The target is UPF0145 protein NCTC10665_00277.

Target sequence: MIVTTTPSVEGKQIVEYKQVVFGEVIAGANFMRDFFAGITDVIGGRSSVYERRISRARQDALKELEEKAYALGANAIVGVEVNYTTVGTKSMFMVIASGTAVVVR

Starting binder sequence: SKVEEFMRLYREGKRLVNELERALKDFRRETGVDSNKSNEELLRIHRKFLKKAQRLFSRMGEVQKDIKKVIKEIKKEDPEIAEELIELMRQ

The two are predicted to dock like this:
């Protein structure tokens, strides 16, 4: 699967436009626990390792994007964007990847 | 009282998290590959969800800050009660 931020794939032609696809990850598996852990961990003086979680979440969001494009019969995703939103304590974050699933030749 | 203020903030935090979970679930359902929506409609749904999620995250951050402040104040007066409230948040 070719994934690019550009509107086209260099050296190839888009022969079919499928649809916009999304991949999304929010704060691991338990939003309620992550929200309150952002309070209780700080009070307890524990530091967060959320920087590694953000990188992993970005990778997972992009993987989900590719899986959805693959399910549509696409071989490329163009115009890919990644959006990040975090809570101020970095206890929770959201990563959404978006792009257009296409077939290139 | 400070305990009453904590309970109000605690309930508001839970409400915001539940609202975020519902919003994400709705977004996933509305933007699925089998949704039969136009790209224009999908992008509109995406923008609406991002705006809502950003607003929720901002409010959640404020609640976290306020809870931390109230717990510190309770700790000064009654450390045992403060520990009970911290444990409540861990459940």
């Amino acid at each position: 699967m070719i994934v690019t931020t550009t509107p086209s794939v260099e050296g190839k032609q888009i022969v079919e436009y499928k649809q916009v696809v999304f991949g999304e990850v929010i704060a691991g598996a338990n939003f309620m626990r992550d929200f309150f852990a952002g309070i209780t961990d700080v009070i307890g003086g524990r530091s967060s390792v959320y920087e590694r979680r953000i990188s992993r979440a970005r990778q997972d969001a992009l993987k989900e994007l590719e899986e959805k494009a693959y399910a549509l019969g696409a071989n490329a995703i163009v115009g890919v964007e990644v959006n990040y939103t975090t809570v101020g304590t970095k206890s929770m974050f959201m990563v959404i990847a978006s792009g257009t699933a296409v077939v290139v030749r | 009282s400070k305990v009453e203020e904590f309970m109000r903030l605690y309930r508001e935090g839970k409400r915001l998290v539940n609202e975020l979970e519902r919003a994400l679930k709705d977004f996933r359902r509305e933007t699925g590959v089998d949704s039969n929506k136009s790209n224009e409609e999908l992008l509109r749904i995406h923008r609406k969800f991002l705006k809502k999620a950003q607003r929720l995250f901002s409010r959640m951050g404020e609640v976290q800050k306020d809870i931390k402040k109230v717990i510190k104040e309770i700790k000064k007066e009654d450390p045992e009660i403060a520990e009970e409230l911290i444990e409540l948040m861990r459940q």

All structures and binding changes described here are computer predictions, not measurements.

## Round 1

Binder V17 rests against target F31, M32 and F35, while binder R28 forms a salt bridge with target E24. What happens with V to Y at position 17 and R to K at position 28?

Result: The variant is a poorer predicted binder, so the starting design stays. Y17 loses target F35, and K28 loses the salt bridge and a backbone hydrogen bond. Either replacement could be responsible.

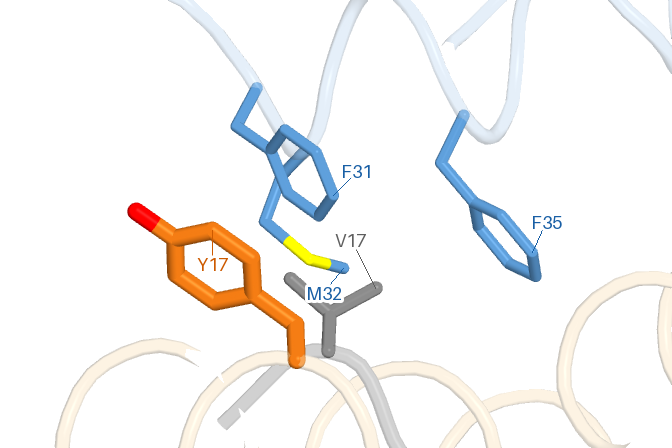
V to Y at position 17 beside target F31, M32 and F35, with the old side chain gray, the new one orange and target residues blue. The close-ups each come from a single predicted structure, whose polar contacts are dashed; a bond that most other predictions lack is treated as absent in the text.

## Round 2

Binder L42 touches target V20. What if L to M at position 42 accompanies V to F at position 17, beside target F31, M32 and F35?

Result: This too is a poorer predicted binder and is dropped. M42 adds target Q19 and F22, but F17 loses target F35, as tyrosine did. An aromatic ring may be too bulky here.

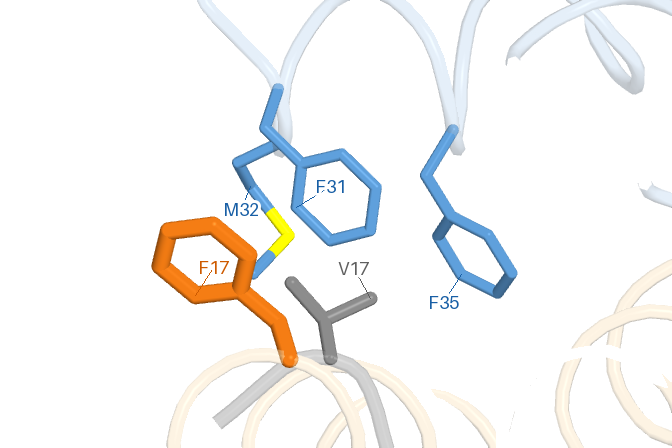
V to F at position 17, with target F31, M32 and F35.

## Round 3

Binder E21 lies against target F31, and V33, in a binder loop, meets target K68 and L72. How do E to Q at position 21 and V to I at position 33 fare?

Result: They make a better predicted binder, and both are carried forward. Each keeps its partners. Removing a charge beside an aromatic ring may help, as may a larger hydrophobic group in the loop.

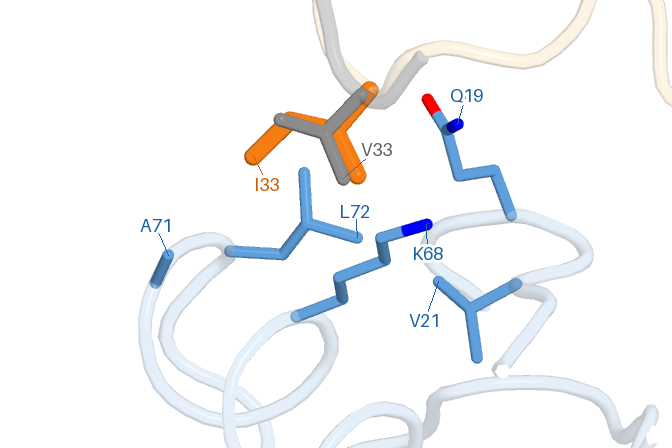
V to I at position 33, with target K68, A71 and L72.

## Round 4

Binder N39 touches target Q19 and hydrogen-bonds to the backbone of target V20. What follows from N to G at position 39, plus I to V at position 33, beside target K68 and L72?

Result: A far poorer predicted binder than the best design so far. V33 keeps both partners, but G39 loses the hydrogen bond and most contact. Glycine may also loosen the binder's second helix.

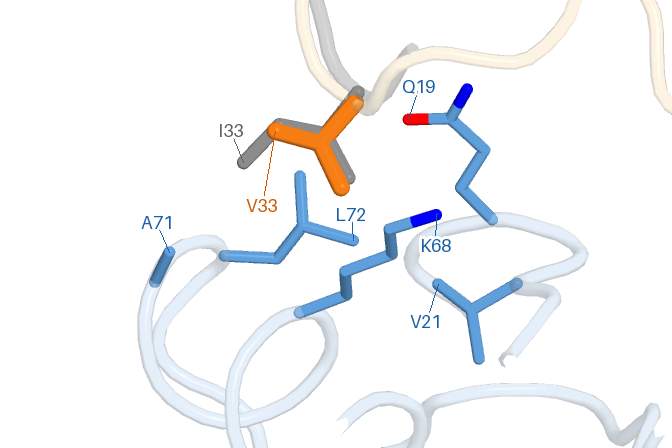
I to V at position 33, with target K68, A71 and L72.

## Round 5

Binder F27 meets target F22, and binder I67 meets target I39. What comes of F to M at position 27 and I to L at position 67?

Result: The pair gives a poorer predicted binder and is set aside. L67 keeps its partner, while M27 touches target E24 instead of F22. Losing contact between two aromatic rings is a plausible cost.

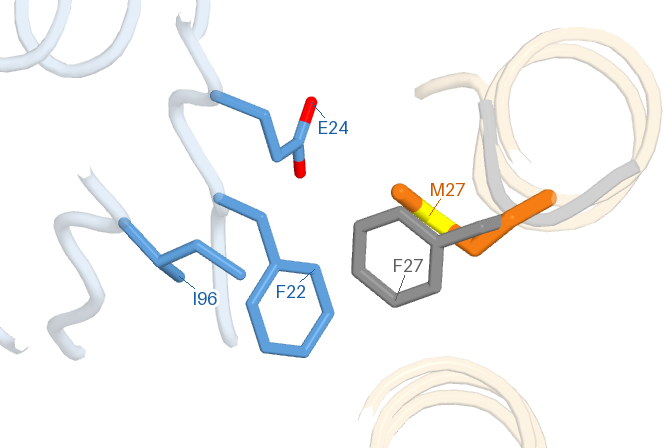
F to M at position 27, with target F22, E24 and I96.

## Round 6

Binder R28 pairs with the negative charge of target E24, and binder R90 leans on target T40. What about R to Y at position 28 and R to S at position 90?

Result: This is a much poorer predicted binder. Y28 hydrogen-bonds to the backbone of target E24 but cannot form a salt bridge, and S90 scarcely reaches target T40. Both losses may contribute.

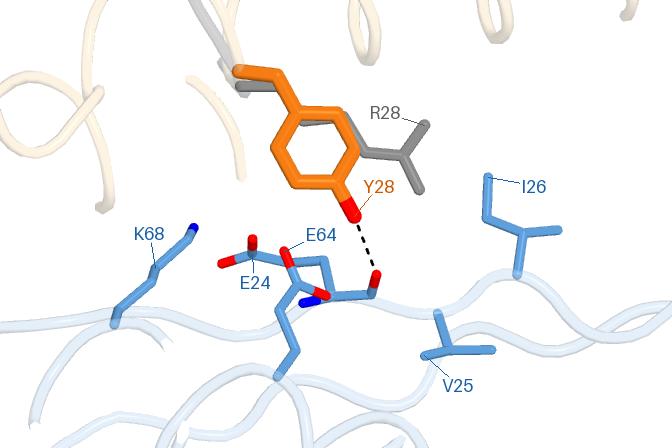
R to Y at position 28, with target E24, I26 and E64.

## Round 7

Binder M60 contacts target F35 and M92, and binder K68 contacts target I39. Where do M to V at position 60 and K to I at position 68 lead?

Result: To a better predicted binder, now the best design so far. V60 keeps both partners, and I68 touches target V42 as well as I39. Isoleucine probably suits this hydrophobic helix face, though neither replacement is tested alone.

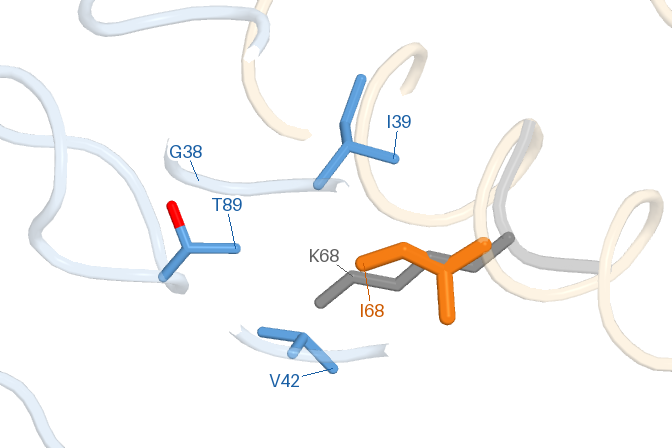
K to I at position 68, with target G38, I39 and V42.

## Round 8

Binder F27 touches target F22 and E24. Binder Q64 hydrogen-bonds to target T89, S91 and the F35 backbone. What do F to L at position 27 and Q to K at position 64 do?

Result: They yield a far poorer predicted binder. L27 loses target F22, and K64 keeps its bonds to target T89 and S91 but loses the backbone bond. Both the ring and the amide may matter.

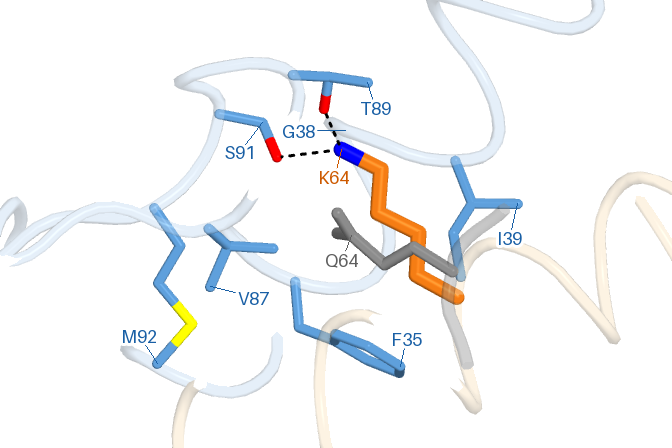
Q to K at position 64, with target F35, T89 and S91.

## Round 9

Binder G61 only grazes target V87, while binder R90 contacts target T40. How does the design respond to G to I at position 61 and R to S at position 90?

Result: It becomes a much poorer predicted binder. I61 meets target G88, and S90 nearly loses target T40. Isoleucine may crowd the target loop, but the serine also appeared in round 6's large decline.

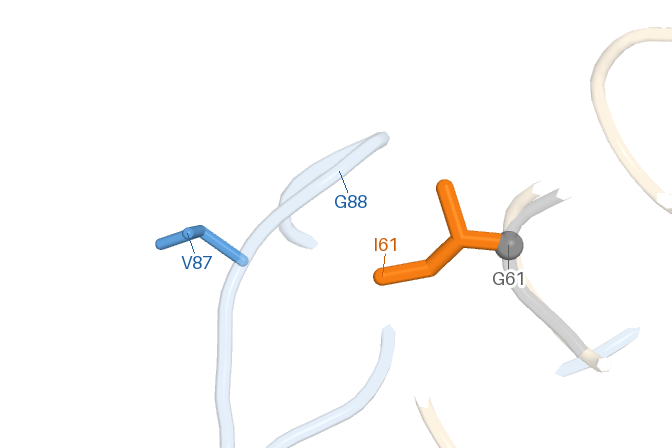
G to I at position 61, with target V87 and G88.

## Round 10

Binder F49 covers target M94 and I96, and binder F57 nestles among target F31, T85, T86, M92, F93 and M94. What follows F to T at position 49 and F to A at position 57?

Result: A poorer predicted binder. T49 has no lasting target contact, and A57 reaches only target V87. The small side chains probably leave the target's strands less well covered.

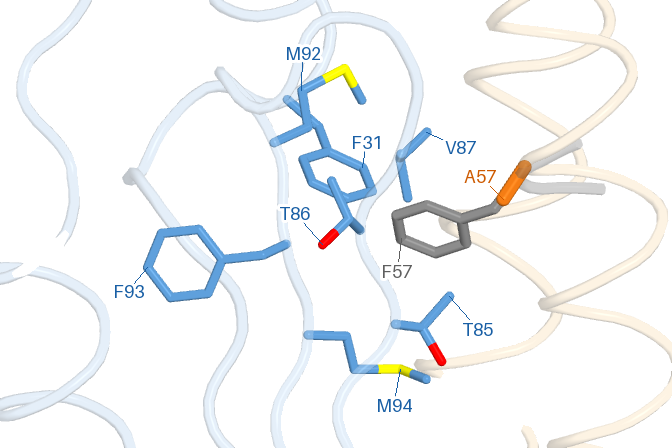
F to A at position 57, with target F31, V87, M92 and M94.

## Round 11

Binder Q64 hydrogen-bonds to target F35, T89 and S91, and binder M89 touches target F36, I39 and T40. What about Q to M at position 64 with M to E at position 89?

Result: The combination is a poorer predicted binder. M64 stays in contact without those hydrogen bonds, and E89 retains only target F36. A charge probably suits that largely hydrophobic patch less well.

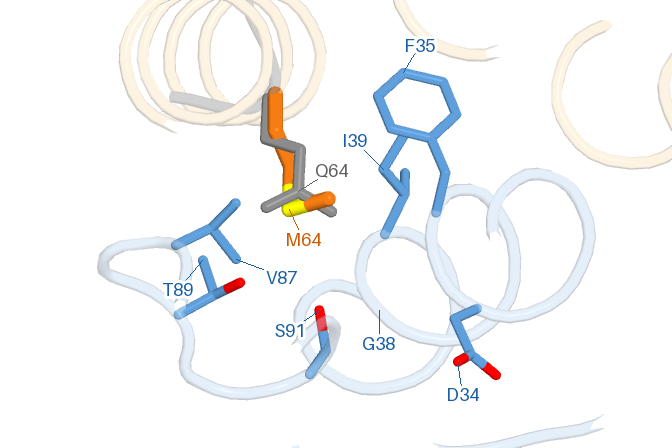
Q to M at position 64, with target F35, I39, T89 and S91.

## Round 12

Binder K75 just brushes target I43. Binder R90 touches target T40 but lies near another positive charge, target R46. How do K to A at position 75 and R to I at position 90 turn out?

Result: They produce a poorer predicted binder. A75 makes no stable contact, and I90 hardly reaches target T40. Any relief from charge repulsion seems outweighed, perhaps by the lost packing.

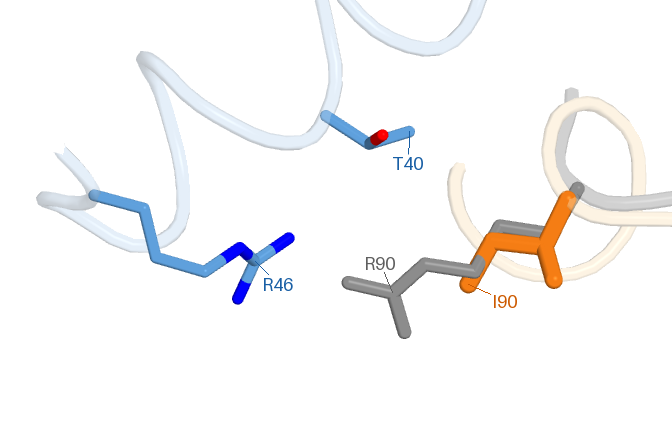
R to I at position 90, with target T40 and R46.

## Round 13

Binder I68 sits on target I39 and V42, and binder R90 on target T40. What happens with I to R at position 68 and R to G at position 90?

Result: Again the variant is a poorer predicted binder. R68 adds target I43 and a hydrogen bond to the target's G38 backbone, while G90 almost loses its partner. That loss, or reduced packing elsewhere, may outweigh the gains.

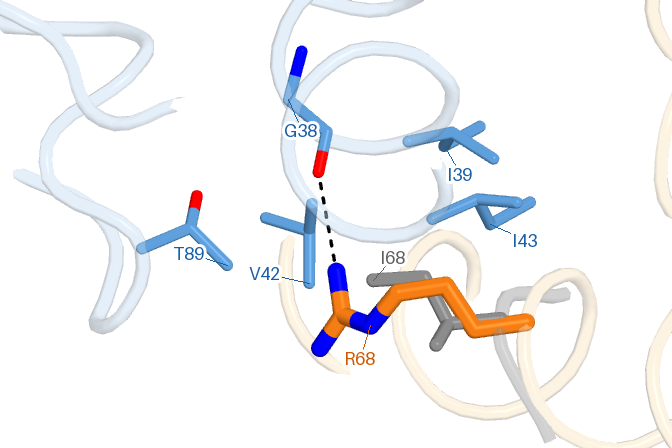
I to R at position 68, with target G38, I39, V42 and I43.

## Round 14

Binder Q21 touches target F31, and binder R28 makes its salt bridge with target E24. What is the effect of Q to H at position 21 and R to Y at position 28?

Result: A poorer predicted binder emerges. H21 keeps its partner, and Y28 hydrogen-bonds to target E24. As with every replacement tried at position 28, the salt bridge disappears, which suggests it matters.

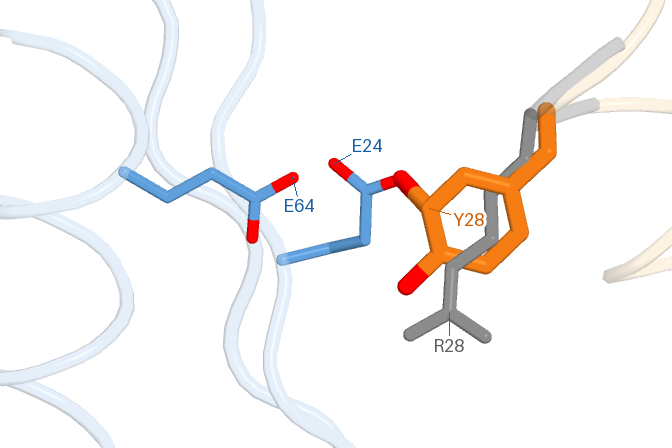
R to Y at position 28, with target E24 and E64.

## Round 15

Binder F57 spans target F31 and the surface around T85 and M94, while binder V60 meets target F35 and M92. What comes of F to P at position 57 and V to T at position 60?

Result: The design is a far poorer predicted binder. P57 touches only target T85 and V87, and T60 trades target M92 for V87. Beyond the lost packing, proline may distort the binder's second helix.

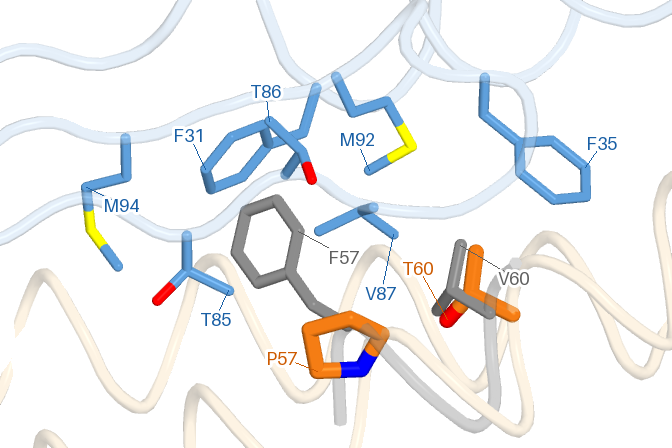
F to P at position 57 and V to T at position 60, with target F35, T85, V87 and M92.

## Round 16

Binder K14 lies along target M32 and F36, and binder V60 against target F35 and M92. How do K to Q at position 14 and V to F at position 60 fare?

Result: Together they make a poorer predicted binder. Both keep their partners and F60 adds target V87, yet binder Q21 and L24 lose target F31. The larger ring may disturb the surrounding fit.

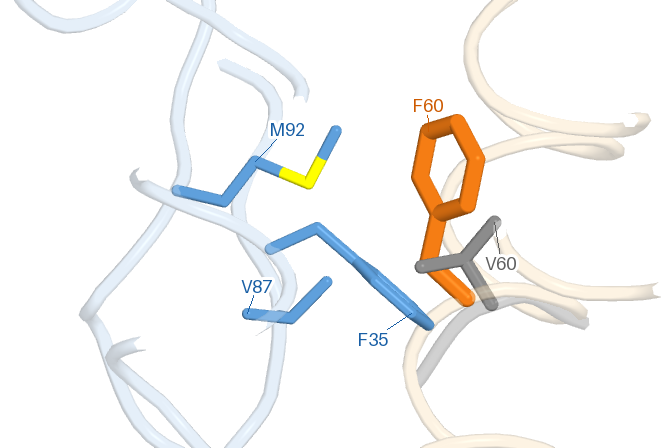
V to F at position 60, with target F35, V87 and M92.

## Round 17

Binder Q54 skims target T85, and binder Q64 hydrogen-bonds to target F35, T89 and S91. Where do Q to Y at position 54 and Q to M at position 64 lead?

Result: To a poorer predicted binder. Y54 settles against target T85 and M64 adds target G38 and V87, but the hydrogen bonds vanish. Extra packing apparently does not make up for them.

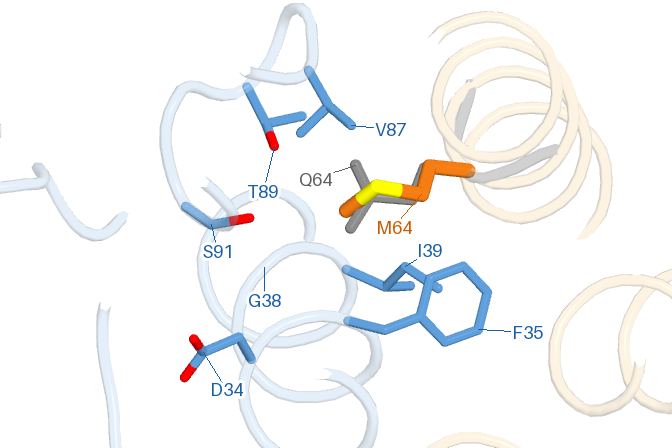
Q to M at position 64, with target F35, G38, V87, T89 and S91.

## What the target wants

The best design overall comes from round 7 and is a far better predicted binder than the start. It carries Q21, I33, V60 and I68.

Final sequence: SKVEEFMRLYREGKRLVNELQRALKDFRRETGIDSNKSNEELLRIHRKFLKKAQRLFSRVGEVQKDIIKVIKEIKKEDPEIAEELIELMRQ

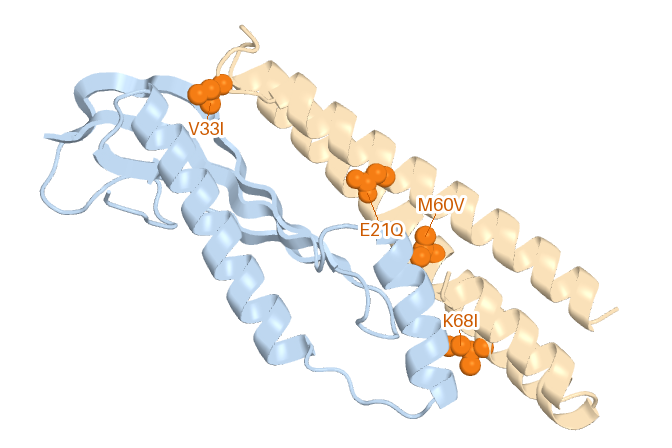
The final complex, with the target pale blue, the binder pale orange and side chains that differ from the start as orange spheres.

Because replacements come in pairs, the needs of each position are inferences. The predictions favor broad hydrophobic coverage, with binder F27 on target F22, and binder F49 and F57 over the strands around target M94. Against the target's helical surface from F31 to I43, they favor nonaromatic hydrophobic side chains: binder V17, V60, I68 and M89. Binder I33 and neutral Q21 are favored together.

They also favor specific polar contacts: binder R28 with target E24, binder N39 with the target's V20 backbone, and binder Q64 with target T89, S91 and the F35 backbone. Binder R90 appears worth keeping on target T40 despite the nearby positive charge.

In the binder, the predictions argue against aromatic rings at positions 17 and 60, smaller side chains at 27, 49, 57 and 90, new glycine or proline in the helices, and trading the salt bridge or hydrogen bonds for extra packing.